# A minibinder for a tripartite tricarboxylate transporter substrate binding protein

The target is a tripartite tricarboxylate transporter substrate binding protein from Pseudomonadota.

Target sequence: MNRSAILLGALLASGASVTWAQSSYPSHPITLIVPFAAGSGTDIGARVLAKDMSDILKAPVIVENKPGANGALGSATAARAKPDGYTLLVGSATTNAVNFSFFPSKLGYEPKSFDVVAGVGTSPISLYIGTSAKWRNLADLLAYGKAHPGQLRCGSGNSVTQVSCELFYKLTGIDATTIPYKSNPQSLTDLAGGHIDFAFSDASVAKTFLDTKKISPIAVAAPKRYPATPEVPTFVEQGVAGLEVTAWTAVFAPTGTPAPVIQKLHAAVLKSSHSPESVQLRASSGTQPLELNREESSHFVKEEIKRWEAYVKSSGVKPE

Starting minibinder, the first template: DPDEDPLRAFLQEMQNYLRQYERIERAARRGGDRDGNRHAMRAVLRAAMEDARDMLRFLLEQR

Predicted starting complex, target first:
Amino acid sequence: MNRSAILLGALLASGASVTWAQSSYPSHPITLIVPFAAGSGTDIGARVLAKDMSDILKAPVIVENKPGANGALGSATAARAKPDGYTLLVGSATTNAVNFSFFPSKLGYEPKSFDVVAGVGTSPISLYIGTSAKWRNLADLLAYGKAHPGQLRCGSGNSVTQVSCELFYKLTGIDATTIPYKSNPQSLTDLAGGHIDFAFSDASVAKTFLDTKKISPIAVAAPKRYPATPEVPTFVEQGVAGLEVTAWTAVFAPTGTPAPVIQKLHAAVLKSSHSPESVQLRASSGTQPLELNREESSHFVKEEIKRWEAYVKSSGVKPE
Amino acid sequence: DPDEDPLRAFLQEMQNYLRQYERIERAARRGGDRDGNRHAMRAVLRAAMEDARDMLRFLLEQR
């Protein structure tokens, strides 16, 4: 193909920005849309990523929190952004997997609205209790719940943790109520204050509450115990099968973002996973890197959409 | 319609908050922790109000 015809075509389509983006990217600040409030698990990871990407790319990388409707509002904003590499989504299991089953098909964005740039990390979801609770472990909680139907309250901060609460009730037979919060930090604040009885959350959000001994983990929703908390048994070890829930985050770009821009962003995100700040976050919270090439990332997201569709159906969270 | 889809997602979340509020009310009629149930209903209303604020900000930013 003729290089002159390509350059002429870019100028005629007013695509000078596309050609310019390829030759000088980045030339101004990059925005990472985080579709949840500050302090959420997604936000915590995104701020480390933004700092590292800024250092690597030699341009400011700015986090913008755009919460609402389980992250659908911020995700819809990102989906409509120019596909030039300057507006990206820090997406998650919530926004880029669960929501496609949790909401009807008209969401303001769809799986094909984005290309996956790179995985960021994974974290298991754990079940937490307040340290002032009457129960000390999962067995005590279940015994209390069965003796007192309708009295226990589970906190959730997003669709992942809401599905986790409802799936937990179905698998254990307890009669409890899910209390929706705008975020996992708000849910864990109420748990620590004794206003709810248990809550699902990712470990990165839970860290401050664990460090101050306000909450305790009693089960990990993973096939194996988490290395950072080896004393916390899995649900399976405690007789509850089928509750394996992983939080993950990844960087997404609007479909149509040029391949050279995607490749530069992909390399920066992967390099960030080895930064001192990323290593410290993993050590303190038990998150793991999600290092996938672009094809593996696309496959991973497609498989997660299918997996979460099954979880949403089995949980009964969408009763209609 | 892409202009209506974010509003539809928001309205579905409002319906979800209403359903959760009604579940807490039904649970409260079964007895138990009066202060905890009142706090739980306030938490649902707070979450709904915060989502409404986020929707208003979203709409204003499209101008």

Every structure and binding effect described here is a computational prediction, not a laboratory measurement.

## Helix 2, from its far end to its start

What happens with tyrosine in place of Phe58, near the end of the binder's helix 2?

Prediction: predicted affinity is about unchanged, so the template keeps Phe58. The phenylalanine packs on the target's Leu73, and the tyrosine does the same. Both side chains are aromatic and similar in size, which probably explains the near tie; the added hydroxyl finds no new partner.

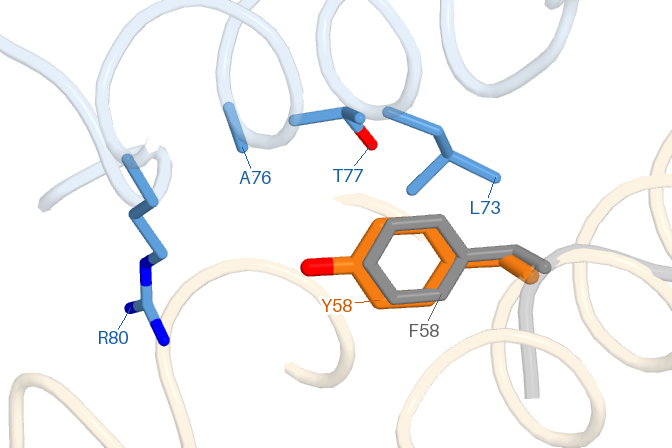
Tyrosine in place of the binder's Phe58, with target residues Leu73, Ala76, Thr77 and Arg80; the old side chain is gray, the new one orange and the target blue. Throughout, dashed lines are the polar contacts of just the one model drawn; only those that persist from model to model count as bonds in the text.

And glycine in place of Asn37, at the start of helix 2?

Prediction: this substitution is favored by the calculation, and glycine 37 joins the template. That may look odd, because Asn37 hydrogen-bonds to the target's Arg153 and glycine has no side chain to replace it. Nearby, though, the binder's Ala27 now packs on the target's Gly150, and the backbone of the binder's Gly31 hydrogen-bonds to Gln151. His39 stops packing on Asp190. One inference is that the smaller residue lets the neighboring turn sit closer, though the contacts don't prove it.

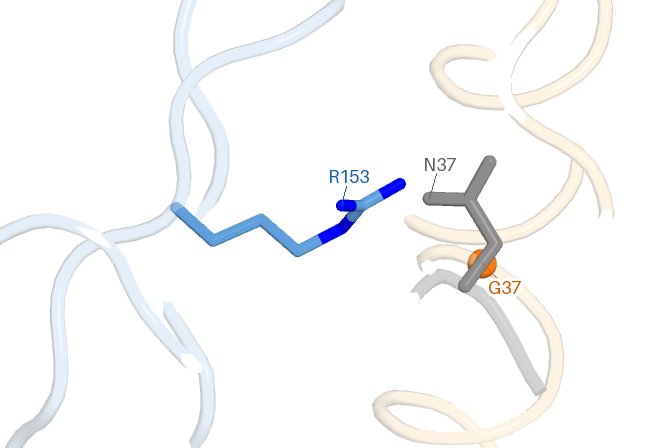
Glycine in place of the binder's Asn37, with target residue Arg153.

## Charged and buried positions on both helices

Can the template take four substitutions together: methionine in place of Ile24, histidine in place of Arg30, asparagine in place of Asp33 and proline in place of Asp54?

Prediction: the set is expected to hurt badly, and the template stays as it is. In the template, Ile24 packs on the target's Ile179, Arg30 forms a salt bridge with Asp175, Asp33 forms one with Arg153, and Asp54 pairs with Lys182 while packing on Pro67 and Gly68. The variant has no reliably modelled bound arrangement, so its new contacts can't be read. Loss of charge at three paired positions is a likely contributor, but the four effects can't be separated.

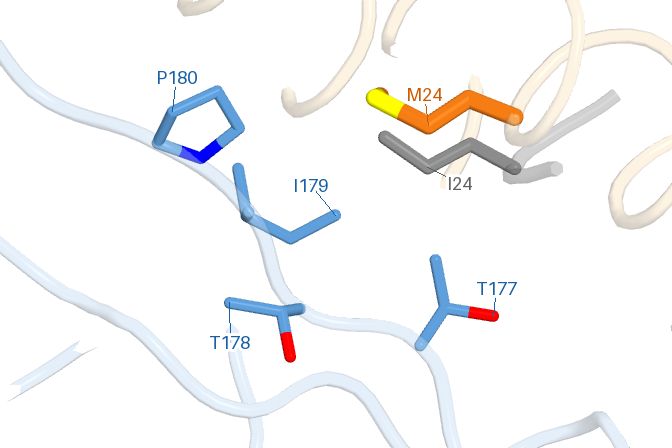
Methionine in place of the binder's Ile24, with target residues Thr177, Thr178, Ile179 and Pro180.

What of methionine in place of Phe10, lysine in place of Glu13, proline in place of Ala28 and serine in place of Gly31?

Prediction: predicted affinity is far lower, and none of the four is kept. Glu13, on helix 1, packs on the target's Ala69 and Phe103 and hydrogen-bonds to Asn70; Lys13 instead forms a salt bridge with Glu320. Phe10 and Ala28 have only marginal contacts before the change, and their replacements do no better. The backbone hydrogen bond at position 31 moves from Gln151 to Lys134. The whole binder shifts, and its Pro2 loses its contacts with Arg80. Proline tends to disrupt helices, so Ala28 is one plausible weak point, but the set doesn't isolate it.

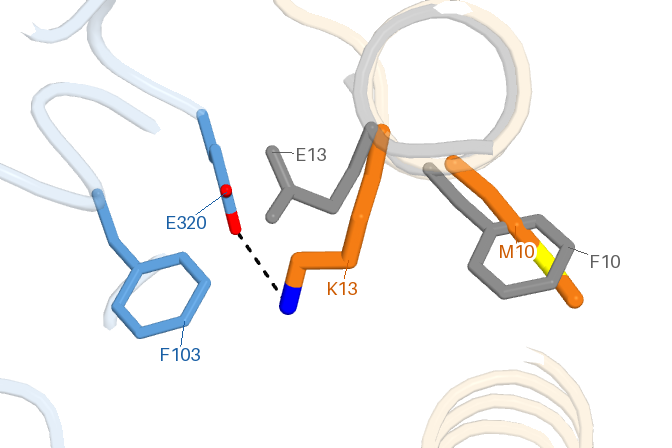
Lysine in place of the binder's Glu13 and methionine in place of Phe10, with target residues Phe103 and Glu320; the old binder is laid onto the new pose.

How does the template respond to arginine in place of Glu13, methionine in place of Arg30, arginine in place of Glu50 and leucine in place of Asp51?

Prediction: the combination is strongly disfavored by the calculation, and the template is unchanged. Glu50 packs on the target's Lys182 and hydrogen-bonds to Gln186. Asp51 forms a salt bridge with Lys182, and its side chain hydrogen-bonds to the backbone of Ala69. Arg30 pairs with Asp175. No dependable bound arrangement is modelled for the variant. Placing Arg50 near Lys182 would set like charges together, and Leu51 can't form a salt bridge; either may contribute.

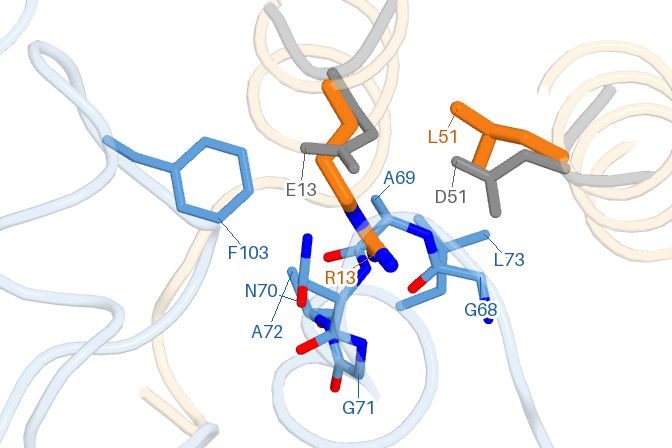
Arginine in place of the binder's Glu13 and leucine in place of Asp51, with target residues Gly68, Ala69, Asn70, Gly71, Ala72, Leu73 and Phe103; the variant is laid onto the earlier design's pose.

## The middle of helix 2 and the turn between helices

Is there room for isoleucine in place of Val44, midway along helix 2?

Prediction: predicted affinity is lower, so Val44 stays. Both side chains pack on the target's Pro180. Elsewhere the changes are mixed: the binder's Asp3 gains a salt bridge with Arg80, while Pro2 loses its backbone hydrogen bond to that residue and Ala27 no longer packs on Gly150. The extra bulk may fit less well here, though the local contact looks the same.

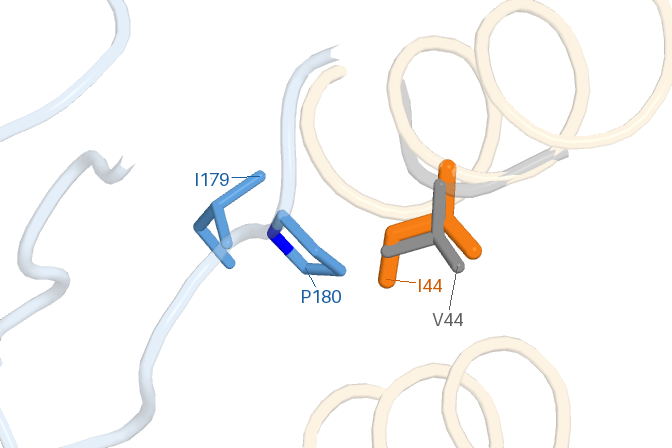
Isoleucine in place of the binder's Val44, with target residues Ile179 and Pro180.

Would leucine in place of Gly32, in the turn, help by adding a hydrophobic side chain?

Prediction: this substitution is expected to hurt, and Gly32 remains. The glycine has no steady target contact, whereas the leucine packs on the target's Gln151. Yet Arg30 loses its salt bridge with Asp175, and Ala27 stops packing on Gly150. A bulky side chain in a tight turn probably costs more than its one new contact returns.

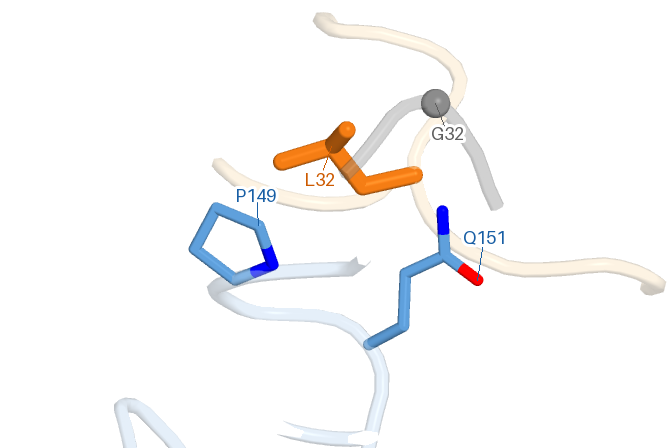
Leucine in place of the binder's Gly32, with target residues Pro149 and Gln151.

## The N-terminal tail and its neighbors

What follows from tryptophan in place of Pro2, glutamate in place of Arg8, tyrosine in place of Asn16 and arginine in place of Gly36?

Prediction: predicted affinity is higher, and all four enter the template beside glycine 37. Pro2 had touched only Arg80. Trp2 packs on the target's Ala69, Leu73 and Leu107, and it hydrogen-bonds to the backbone of Lys106 through both its backbone and its side chain. Tyr16 keeps the hydrogen bond to Gln162 and adds packing on Glu320. Arg36 forms a salt bridge with Asp197, despite lying near the like-charged Arg153. Glu8 makes no steady contact. A large aromatic side chain suits the hydrophobic patch at Leu73 and Leu107, but credit can't be divided among the four.

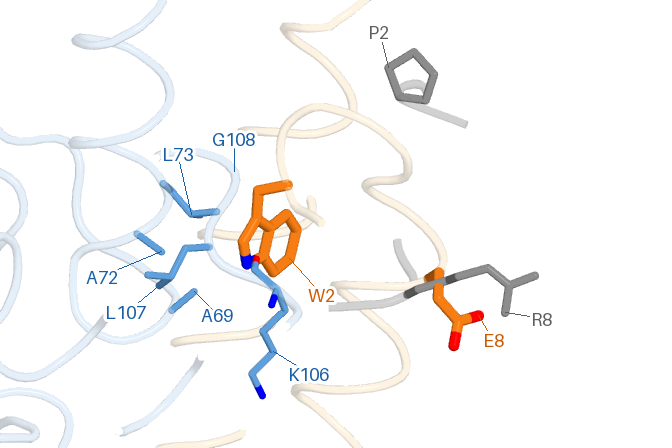
Tryptophan in place of the binder's Pro2 and glutamate in place of Arg8, with target residues Ala69, Ala72, Leu73, Lys106, Leu107 and Gly108; the old binder is laid onto the new pose.

Can this template absorb serine in place of Asp3, threonine in place of Gln12, glycine in place of Ala43 and asparagine in place of Asp51?

Prediction: predicted affinity is far lower, and the template stands. Asp3 loses its salt bridge with the target's Arg80, and Ala43 its packing on Tyr181. Asn51 keeps the hydrogen bond to the backbone of Ala69 but not the salt bridge with Lys182. Thr12 gains packing on Phe103 and Pro319. The binder also shifts. Losing two negative charges that face positive partners is a reasonable part of the explanation.

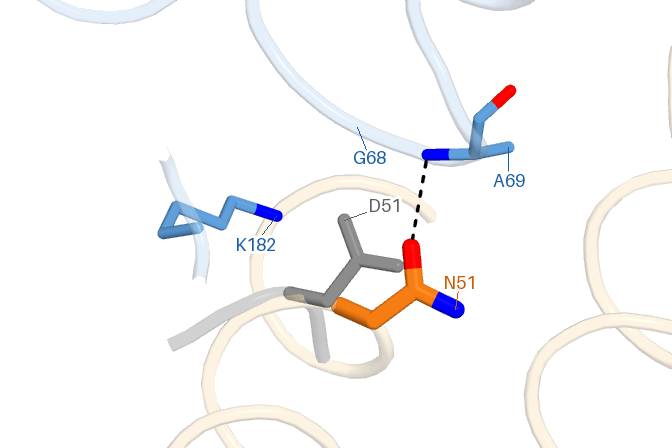
Asparagine in place of the binder's Asp51, with target residues Gly68, Ala69 and Lys182.

## The turn, with the new tail in place

Does leucine in place of Gly32 fare differently on the current template?

Prediction: it is strongly disfavored by the calculation, and glycine stays. Leu32 forms a backbone hydrogen bond to the target's Gln151, but at the other end of the binder Trp2 loses its hydrogen bonds with Lys106 and its packing on Leu107. Bulk in the turn may disturb how the whole binder sits.

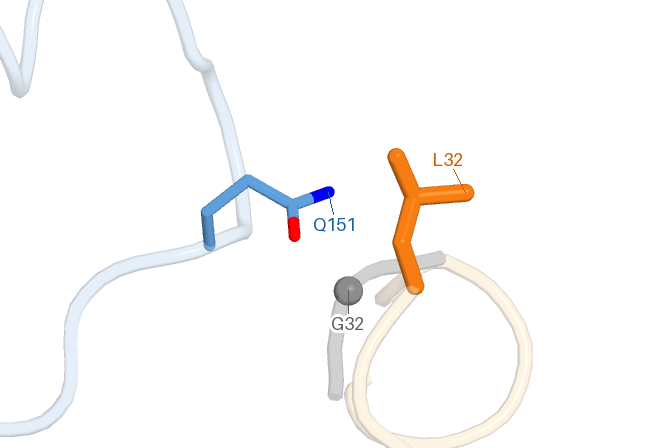
Leucine in place of the binder's Gly32, with target residue Gln151.

## Acidic and small residues across the interface

What do asparagine in place of Asp3, aspartate in place of Ala27, leucine in place of His39 and valine in place of Met55 do together?

Prediction: the set is expected to hurt badly, and nothing is carried forward. Asn3 barely reaches the target's Arg80, where Asp3 forms a salt bridge. Asp27 trades packing on Thr177 for a salt bridge with Arg153. Leu39 still packs on His195 but loses Asp190, while Val55 still packs on Leu73. The binder shifts, and Trp2 leaves Ala69. The gained salt bridge evidently doesn't offset the rest; lost polar pairing at positions 3 and 39 may matter.

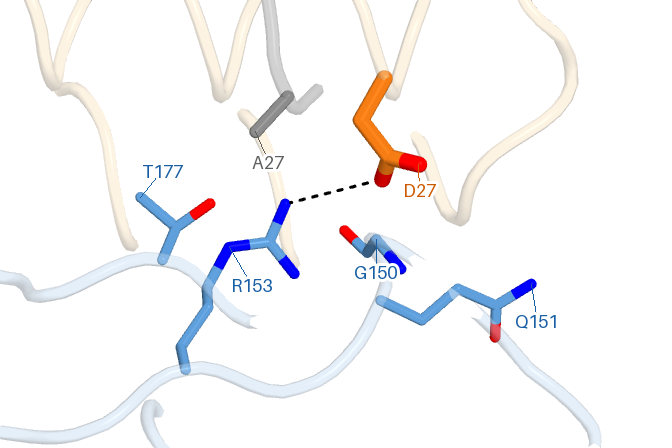
Aspartate in place of the binder's Ala27, with target residues Gly150, Gln151, Arg153 and Thr177.

And glutamate in place of Asp1, aspartate in place of Ala43, aspartate in place of Glu50 and glutamine in place of Glu61?

Prediction: predicted affinity is far lower, so the template is kept. Asp43 packs on and hydrogen-bonds to the target's Tyr181, but it sits near Asp190, a like charge. Asp50, one carbon shorter than glutamate, loses the hydrogen bond to Gln186. Gln61 swaps a salt bridge with Lys66 for a hydrogen bond. Glu1 loses its steady contacts, and Trp2 loses several of its own. Charge repulsion at position 43 is one likely cost among several changes.

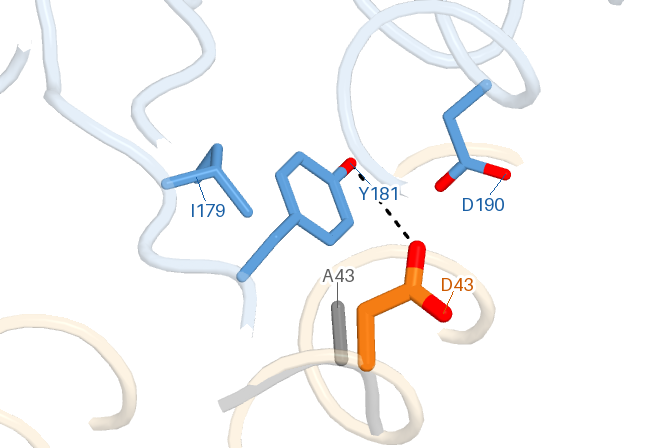
Aspartate in place of the binder's Ala43, with target residues Ile179, Tyr181 and Asp190.

## Helix 1 beside Phe103, and the end of helix 2

Do tyrosine in place of Gln12, methionine in place of Gln20, valine in place of Phe58 and leucine in place of Gln62 improve the fit?

Prediction: the group is disfavored by the calculation, and the template doesn't change. Tyr12 gains packing on the target's Phe103, Pro104 and Pro319, and its side chain hydrogen-bonds to the backbone of Phe102. Met20 packs on Thr178 as well as Pro180. Val58 still reaches Leu73, and Leu62 makes only marginal contacts. Meanwhile, Asp1 loses Lys106 and Gly108, and Trp2 loses Ala69. New packing on helix 1 may come at the tail's expense.

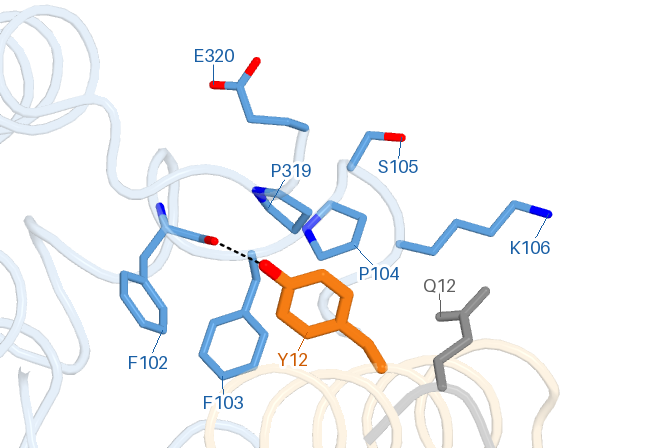
Tyrosine in place of the binder's Gln12, with target residues Phe102, Phe103, Pro104, Ser105, Lys106, Pro319 and Glu320.

What about phenylalanine in place of both Gln12 and Tyr16, glutamate in place of Asp51 and aspartate in place of Glu61?

Prediction: predicted affinity is essentially level with the template, which is retained. Phe12 packs on the target's Phe102, Phe103 and Pro104; Phe16 packs on Gln162 and Pro180 but loses the hydrogen bond to Gln162. Glu51 and Asp61 keep their salt bridges with Lys182 and Lys66. The binder shifts, and the tail again gives up contacts. Preserved negative charge at 51 and 61 may help this set hold level.

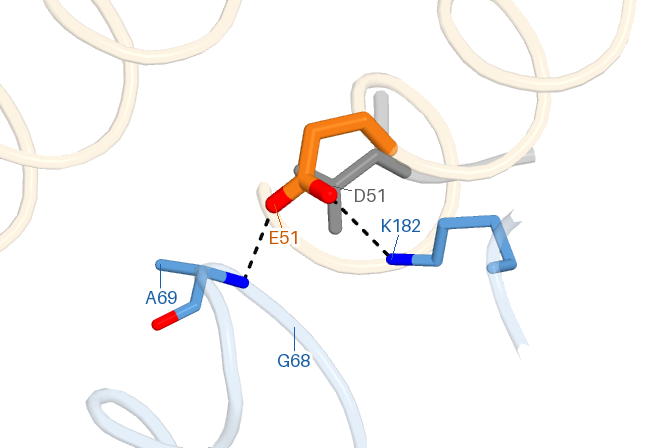
Glutamate in place of the binder's Asp51, with target residues Gly68, Ala69 and Lys182.

## The best design

The best design overall is the template carrying Trp2, Glu8, Tyr16, Arg36 and Gly37. Its predicted affinity is higher than the starting minibinder's.

Final sequence: DWDEDPLEAFLQEMQYYLRQYERIERAARRGGDRDRGRHAMRAVLRAAMEDARDMLRFLLEQR

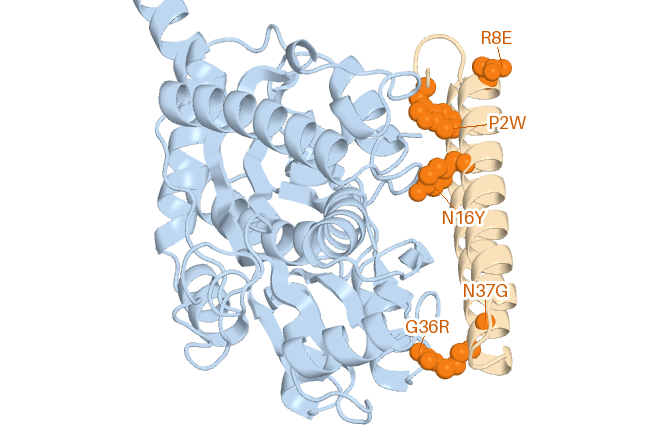
The whole final complex, with the target pale blue, the binder pale orange and the side chains that differ from the start shown as orange spheres.

## What this target wants from a binder

The predictions favor a binder that matches the target's charges. Acids at binder positions 51, 54 and 61 face Lys182 and Lys66, Asp3 faces Arg80, and Arg30 faces Asp175. Sets that remove charge at these positions all do worse, while the set that keeps acids at 51 and 61 holds level. Because those substitutions come in groups, the importance of each position remains an inference.

Around Leu73, the predictions favor hydrophobic side chains: an aromatic at position 58, where phenylalanine and tyrosine are about equal, and Trp2, which arrives within a favored set. Along Ile179, Pro180 and Tyr181, compact residues such as Ala40, Val44 and Ala47 fit; even the small enlargement of Val44 to isoleucine is disfavored. At position 43, glycine and aspartate both appear only in sets that do much worse, so alanine is the safer choice.

The clearest warning concerns the turn: leucine at position 32 is disfavored on both templates where it is tried alone, so glycine belongs there. Glycine at 37 is favored on its own. Finally, extra packing isn't a reliable guide. Threonine, tyrosine and phenylalanine at position 12 all gain contacts with Phe103, yet no set containing them surpasses the template.